# Side-chain replacements in a nanobody against an HPt domain protein

The target is an HPt domain-containing protein from a Planctomycetota bacterium, and the sequence used may be a single domain of it. The binder is a 125-residue nanobody, numbered sequentially along its chain. All structures and binding effects described here are computed predictions, not experimental findings.

Target sequence: MNQHPAFDHQRINSLTELFGNSDAVRDLYIEFLDSCPERLAVIKQGVIDRRADLIEFAAHAIHGTSANIGVLNIEETSAAIQSVAHQHQFALVGAYVSELEEQIDGLREHIDLRAVI

Starting nanobody: QVQLVESGGGSVQAGGSLRLSCVASGDTSSLRAMGWFRQAPGKEREGVAALAIRTRKTYYADSVKGRFTVSLDNAKNTVYLQMNSLKPEDTALYYCAAARIVPPGGLPEELYDYWGQGTQVTVSA

The site on the target is largely helical. It combines acidic residues (E75, E76, E99, E102), nonpolar and aromatic ones (L72, A80, L92, A95, Y96) and neutral polar ones (N73, S83, S98), with Q3, H4 and A6 contributed by a loop.

In the starting model, the nanobody's R32 (CDR1) and R54 (CDR2) form salt bridges with target E76 and E75, respectively. Also in CDR2, T55 rests against target A6, L72 and N73, and K57 against Q3. In CDR3, the V102 backbone hydrogen-bonds to target Y96, P104 lies on A95 and Y96, and L111 meets L92.

Every replacement is in the nanobody. Each variant is compared with its parent, the best design up to that point.

## I101→P

With I101→P in CDR3, predicted affinity decreases. The isoleucine only grazes target V84 and Y96, whereas the proline sits against A80. Binder P104 also reaches target L92, while K57 loses Q3. These exchanges do not clearly explain the decline, though proline may restrict the backbone unfavorably here. The starting design remains the parent.

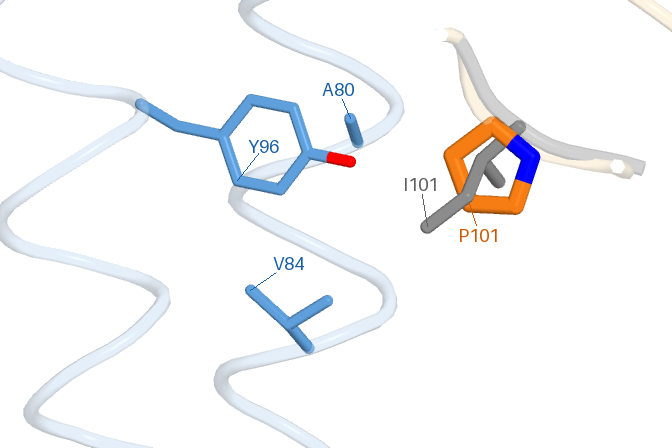
I101→P, with the old side chain in gray, the new one in orange and target A80, V84 and Y96 in blue. The close-ups each come from a single predicted structure, whose polar contacts are dashed; the discussion ignores those that don't recur across predictions.

## G105→F

The CDR3 replacement G105→F greatly increases predicted affinity. Glycine has no side chain and hardly reaches target E99. Phenylalanine lies across target S98, E99 and E102, and its backbone hydrogen-bonds to E99. Binder Y59 also settles against target E99, and L111 against Y96.

Although glutamates end in a charge, their methylene groups offer nonpolar surface, and the ring probably covers such surface left exposed by glycine. This variant becomes the parent.

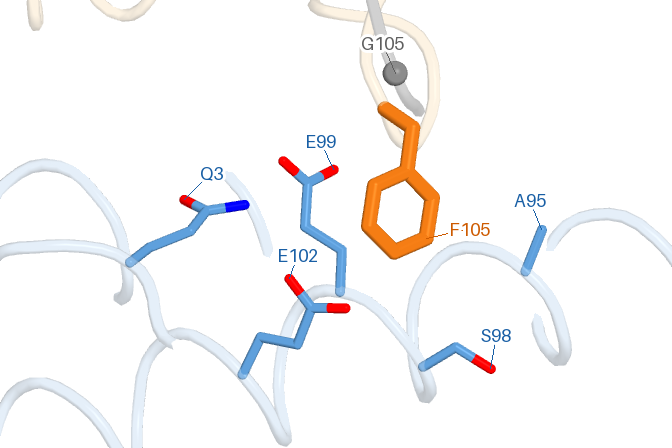
G105→F beside target Q3, A95, S98, E99 and E102.

## Y59→T, P103→L and P104→A

Combining Y59→T in CDR2 with P103→L and P104→A in CDR3 gives a variant that is far less likely to bind, by the model. No reliable pose emerges. In the parent, Y59 hydrogen-bonds to and rests on target E99, P104 covers A95 and Y96, and P103 skims Y96 and E99. Threonine has less reach than tyrosine, and removing consecutive prolines may loosen the loop, but the effects cannot be separated. The variant is discarded.

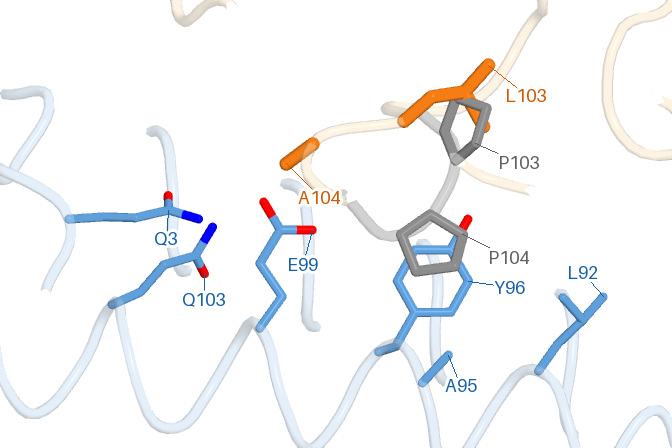
P104→A and P103→L laid onto the parent's pose, near target L92, A95, Y96 and E99.

## V102→A

Predicted binding is reduced by V102→A in CDR3. Like the valine, the alanine touches target E76 and hydrogen-bonds to Y96 through its backbone, so the contacts offer no direct explanation. Alanine may bury less surface or constrain the loop less than a branched residue. Valine stays.

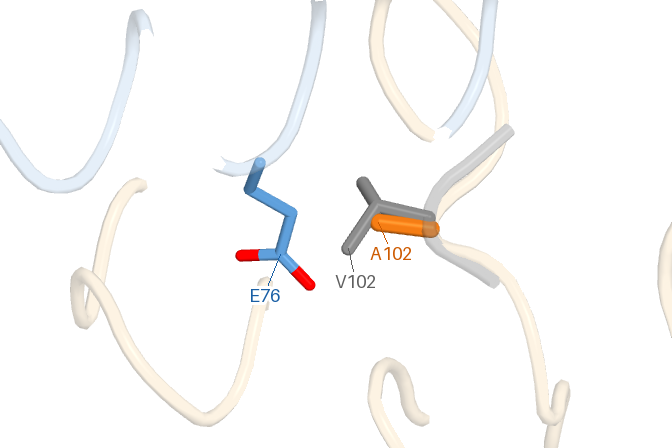
V102→A next to target E76.

## R54→I, F105→W and E110→D

When R54→I in CDR2 accompanies F105→W and E110→D in CDR3, predicted affinity decreases sharply. The model cannot place this variant with confidence. Isoleucine cannot reproduce the salt bridge from R54 to target E75, and tryptophan puts a larger ring where phenylalanine fits over S98, E99 and E102. Binder E110 has only marginal contact with target L92. The lost charge is a plausible cause, but no replacement is isolated, and none is kept.

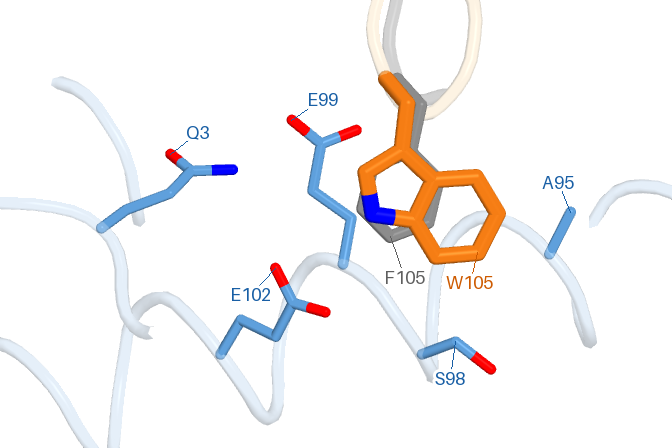
F105→W with target Q3, A95, S98, E99 and E102.

## I101→N

I101→N leaves predicted binding greatly reduced. Asparagine trades the isoleucine's faint contact with target V84 and Y96 for packing against A80. Binder R54 gains contact with target E76, but Y59 no longer packs against E99, V102 against E76, or L111 against Y96.

An amide is a poor match for these largely nonpolar neighbors, and the scattered losses suggest a wider shift of the interface. Together with the proline variant, this implies that reaching A80 is not enough and that isoleucine may help support the loop. The parent is retained.

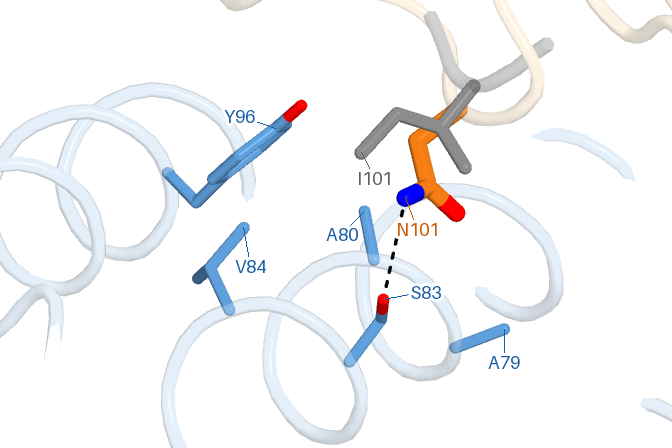
I101→N among target A79, A80, S83, V84 and Y96.

## V102→P

Predicted affinity increases with V102→P. Proline preserves the contact with target E76 and the backbone hydrogen bond to Y96, which it can accept through its carbonyl despite lacking an amide hydrogen. Binder R54 now also leans on target E76.

Since alanine, valine and proline make the same contacts here, their order may reflect backbone restraint, with proline best holding the bound shape. The replacement is carried forward.

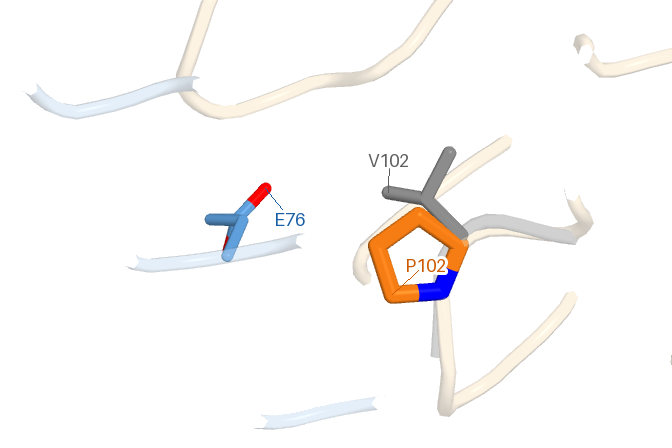
V102→P next to target E76.

## R54→K, I101→F and P103→V

The variant carrying R54→K, I101→F and P103→V is much less likely to bind, by the model, and has no dependable pose. In the parent, R54 pairs with target E75 and rests on E76, I101 now lies against A80, and P103 brushes Y96 and E99. Lysine keeps the charge but lacks arginine's broad guanidinium group, phenylalanine may crowd target A80, and valine frees the backbone. Any of these could contribute, and the parent stands.

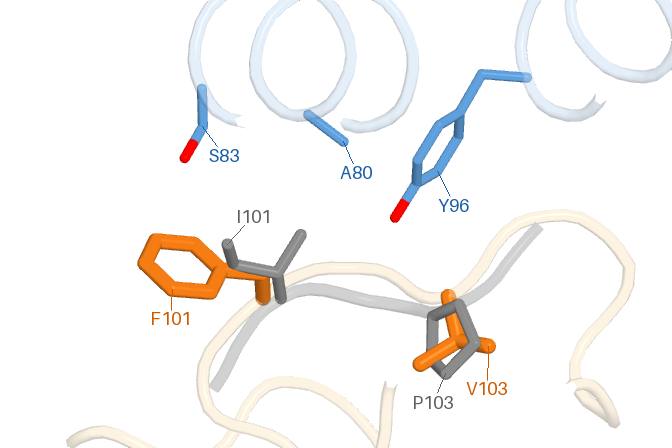
I101→F and P103→V laid onto the parent's pose, near target A80, S83 and Y96.

## Y59→P, P103→G and F105→L

Together, Y59→P, P103→G and F105→L cause a large decrease in predicted affinity. The variant's placement is too uncertain to assign contacts. It removes the tyrosine hydroxyl available to target E99 and the ring that covers S98, E99 and E102, while making position 103 highly flexible. Proline may also disturb the strand around position 59. The loss belongs to the combination, which is set aside.

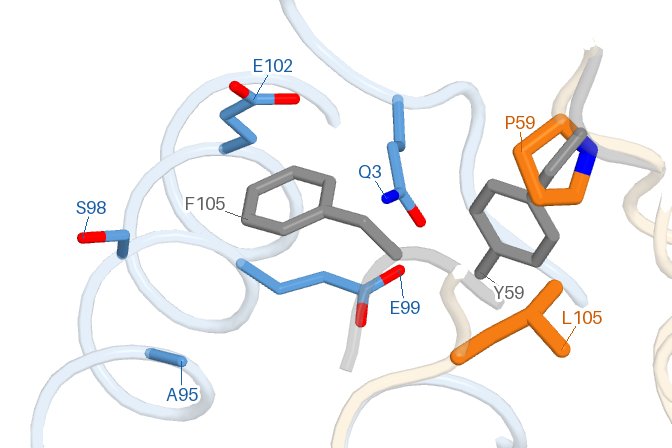
F105→L and Y59→P laid onto the parent's pose, near target Q3, A95, S98, E99 and E102.

## A52→G, K57→Q and R100→T

Predicted binding is improved by A52→G and K57→Q in CDR2, made together with R100→T in CDR3. Positions 52 and 100 have no persistent contact with the target before or after, and glutamine rests on target Q3 as lysine does. The contacts therefore leave the gain unexplained. It may arise within the nanobody's own loops, and no single replacement can be credited. All three pass into the new parent.

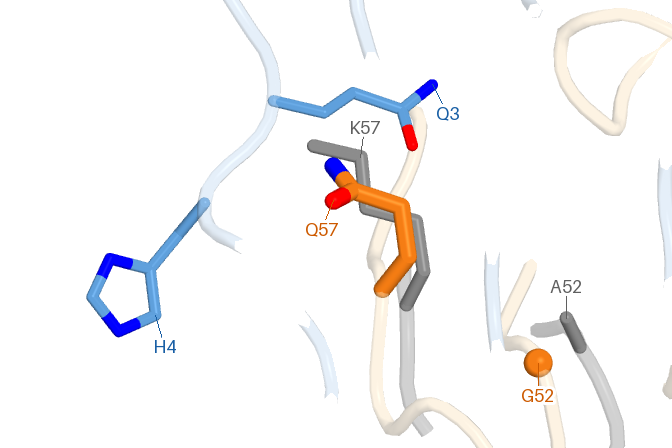
K57→Q and A52→G, with target Q3 and H4.

## P103→D

With P103→D alone, the nanobody is far less likely to bind, by the model. The proline makes only glancing contact with target Y96 and E99, yet the aspartate variant yields no trustworthy pose. Aspartate could be repelled by target E99, and the loop may depend on proline's rigidity. The latter would fit the leucine, valine and glycine variants too, although each carries other replacements. Proline is kept.

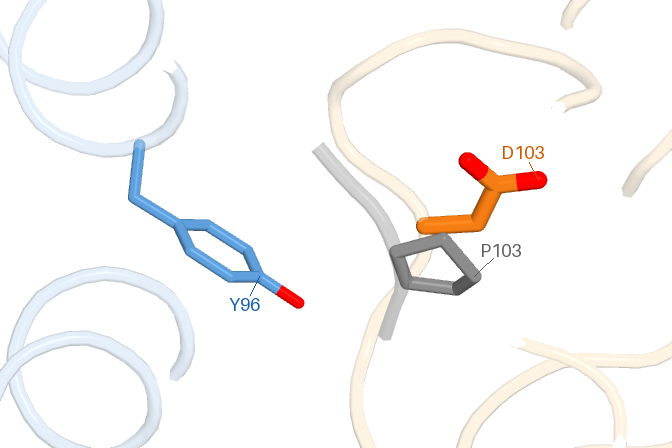
P103→D beside target Y96.

## Q57→K, P102→V and F105→G

Restoring three starting residues through Q57→K, P102→V and F105→G strongly reduces predicted binding. Lysine still meets target Q3, and the backbone hydrogen bonds from position 102 to Y96 and from 105 to E99 survive. However, valine loses the packing on target E76, glycine uncovers S98, E99 and E102, and binder Y59 neither hydrogen-bonds to nor rests on E99. Backbone bonds alone seem unable to compensate for these side-chain contacts. The parent is unchanged.

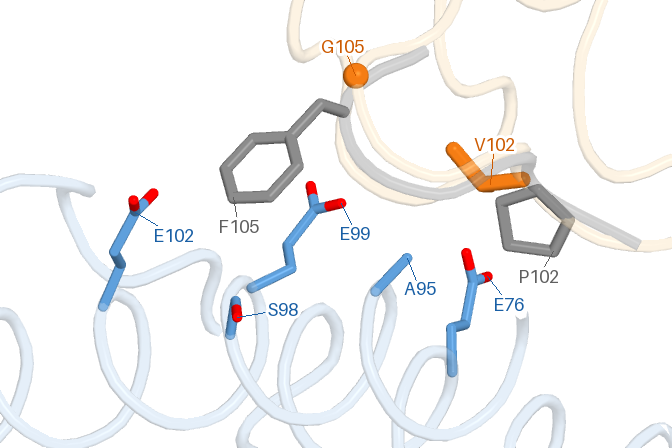
F105→G and P102→V, with target E76, A95, S98, E99 and E102.

## F105→G

On its own, F105→G decreases predicted affinity. The backbone hydrogen bond to target E99 remains, but the packing across S98, E99 and E102 disappears, which points to a contribution from the ring itself. The decline is smaller than for the triple reversion, suggesting that position 57, position 102 or both also matter there. Phenylalanine stays.

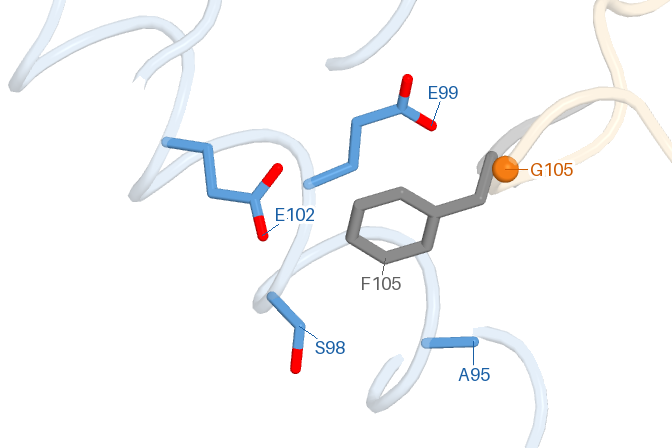
F105→G beside target A95, S98, E99 and E102.

## F105→L

Predicted binding is reduced when F105→L is made alone. Leucine retains the backbone bond and side-chain contact with target E99 but does not cover S98 or E102, and binder Y59 stops packing on E99. Hydrophobicity alone appears insufficient, since a shorter, branched side chain spans less of the helix than a flat ring. The variant is not adopted.

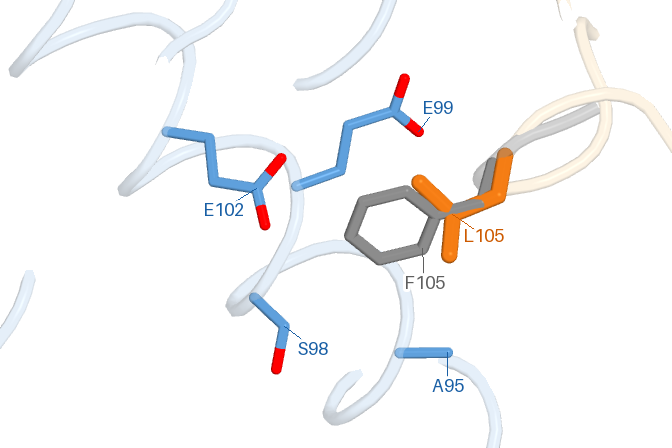
F105→L beside target A95, S98, E99 and E102.

## Q57→E

Q57→E makes the nanobody less likely to bind, by the model. Where glutamine lies against target Q3, glutamate contacts N73 and hydrogen-bonds to it. It also brings a negative charge close to target E99, and binder Y59 loses its packing on that residue. As the two side chains are nearly the same size, repulsion probably outweighs the new hydrogen bond. Glutamine is retained.

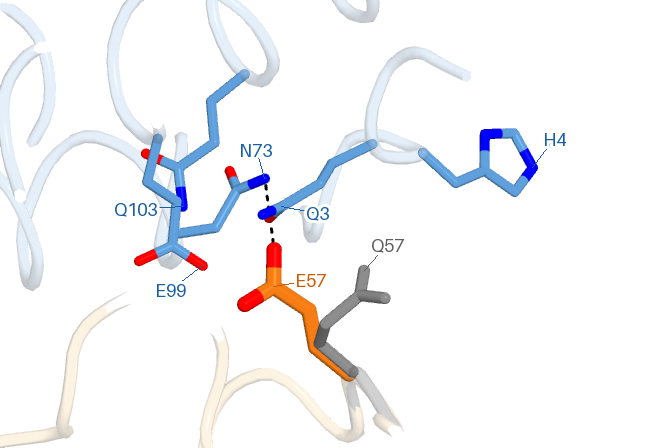
Q57→E among target Q3, H4, N73, E99 and Q103.

## F105→S

Predicted affinity decreases with F105→S. Serine keeps the backbone hydrogen bond to target E99 but gives up the packing over S98, E99 and E102, and binder Y59 again ceases to pack on E99. Like glycine and leucine, it seems too small to cover the patch, and its hydroxyl gains no compensating bond. The parent is kept.

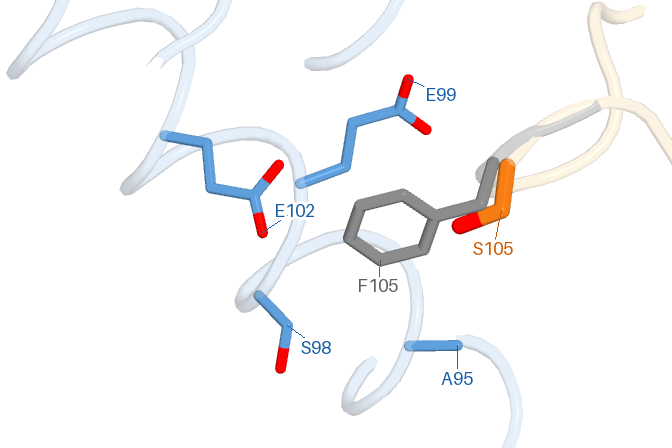
F105→S beside target A95, S98, E99 and E102.

## R54→W

R54→W reduces predicted binding. The parent's arginine forms salt bridges with target E75 and E76. Tryptophan lies against both glutamates and reaches L72, but cannot pair with their charges, and binder I101 loses contact with target A80. At this position, charge complementarity appears to be worth more than added aromatic surface. Arginine stays.

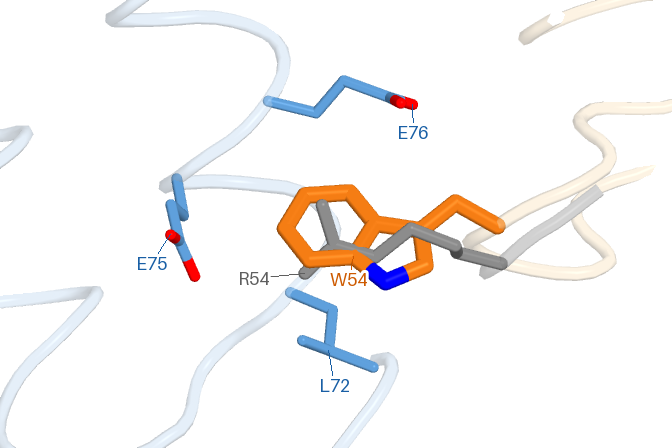
R54→W with target L72, E75 and E76.

## The final design

The best design carries A52→G, K57→Q, R100→T, V102→P and G105→F. Its predicted affinity is far higher than that of the starting nanobody, and its interface is modelled with confidence.

Final sequence: QVQLVESGGGSVQAGGSLRLSCVASGDTSSLRAMGWFRQAPGKEREGVAALGIRTRQTYYADSVKGRFTVSLDNAKNTVYLQMNSLKPEDTALYYCAAATIPPPFGLPEELYDYWGQGTQVTVSA

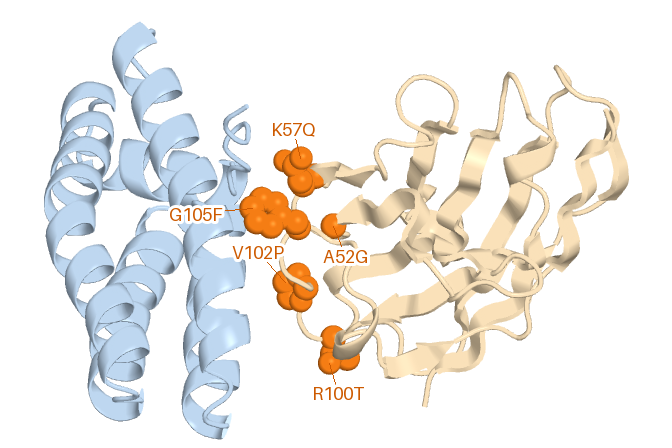
The final complex, with the target in pale blue, the nanobody in pale orange and side chains that differ from the start as orange spheres.

## What the target favors in a binder

The predictions favor different partners for the target's two acidic patches. E75 and E76 are met by positive charge from binder R54 and R32, although R32 is never varied. The surface formed by target S98, E99 and E102 is best covered by phenylalanine at binder position 105, with Y59 hydrogen-bonding to E99 alongside it.

In the rest of CDR3, the model prefers isoleucine at 101, against target A80, and prolines at 102 and 103, probably for loop shape. Binder P104 and L111 cover target L92, A95 and Y96 between them, and T55 meets A6, L72 and N73, though none of these three binder residues is tested alone. Neutral glutamine suits position 57, while its benefit over lysine cannot be separated from those of G52 and T100.

The predictions argue against acidic replacements near target E99, at binder positions 57 and 103, and against exchanging R54 for an uncharged ring. They also disfavor smaller side chains at 105, alanine at 102, and proline or asparagine at 101. A new contact is not sufficient if it costs a charge pair or disturbs the surrounding packing.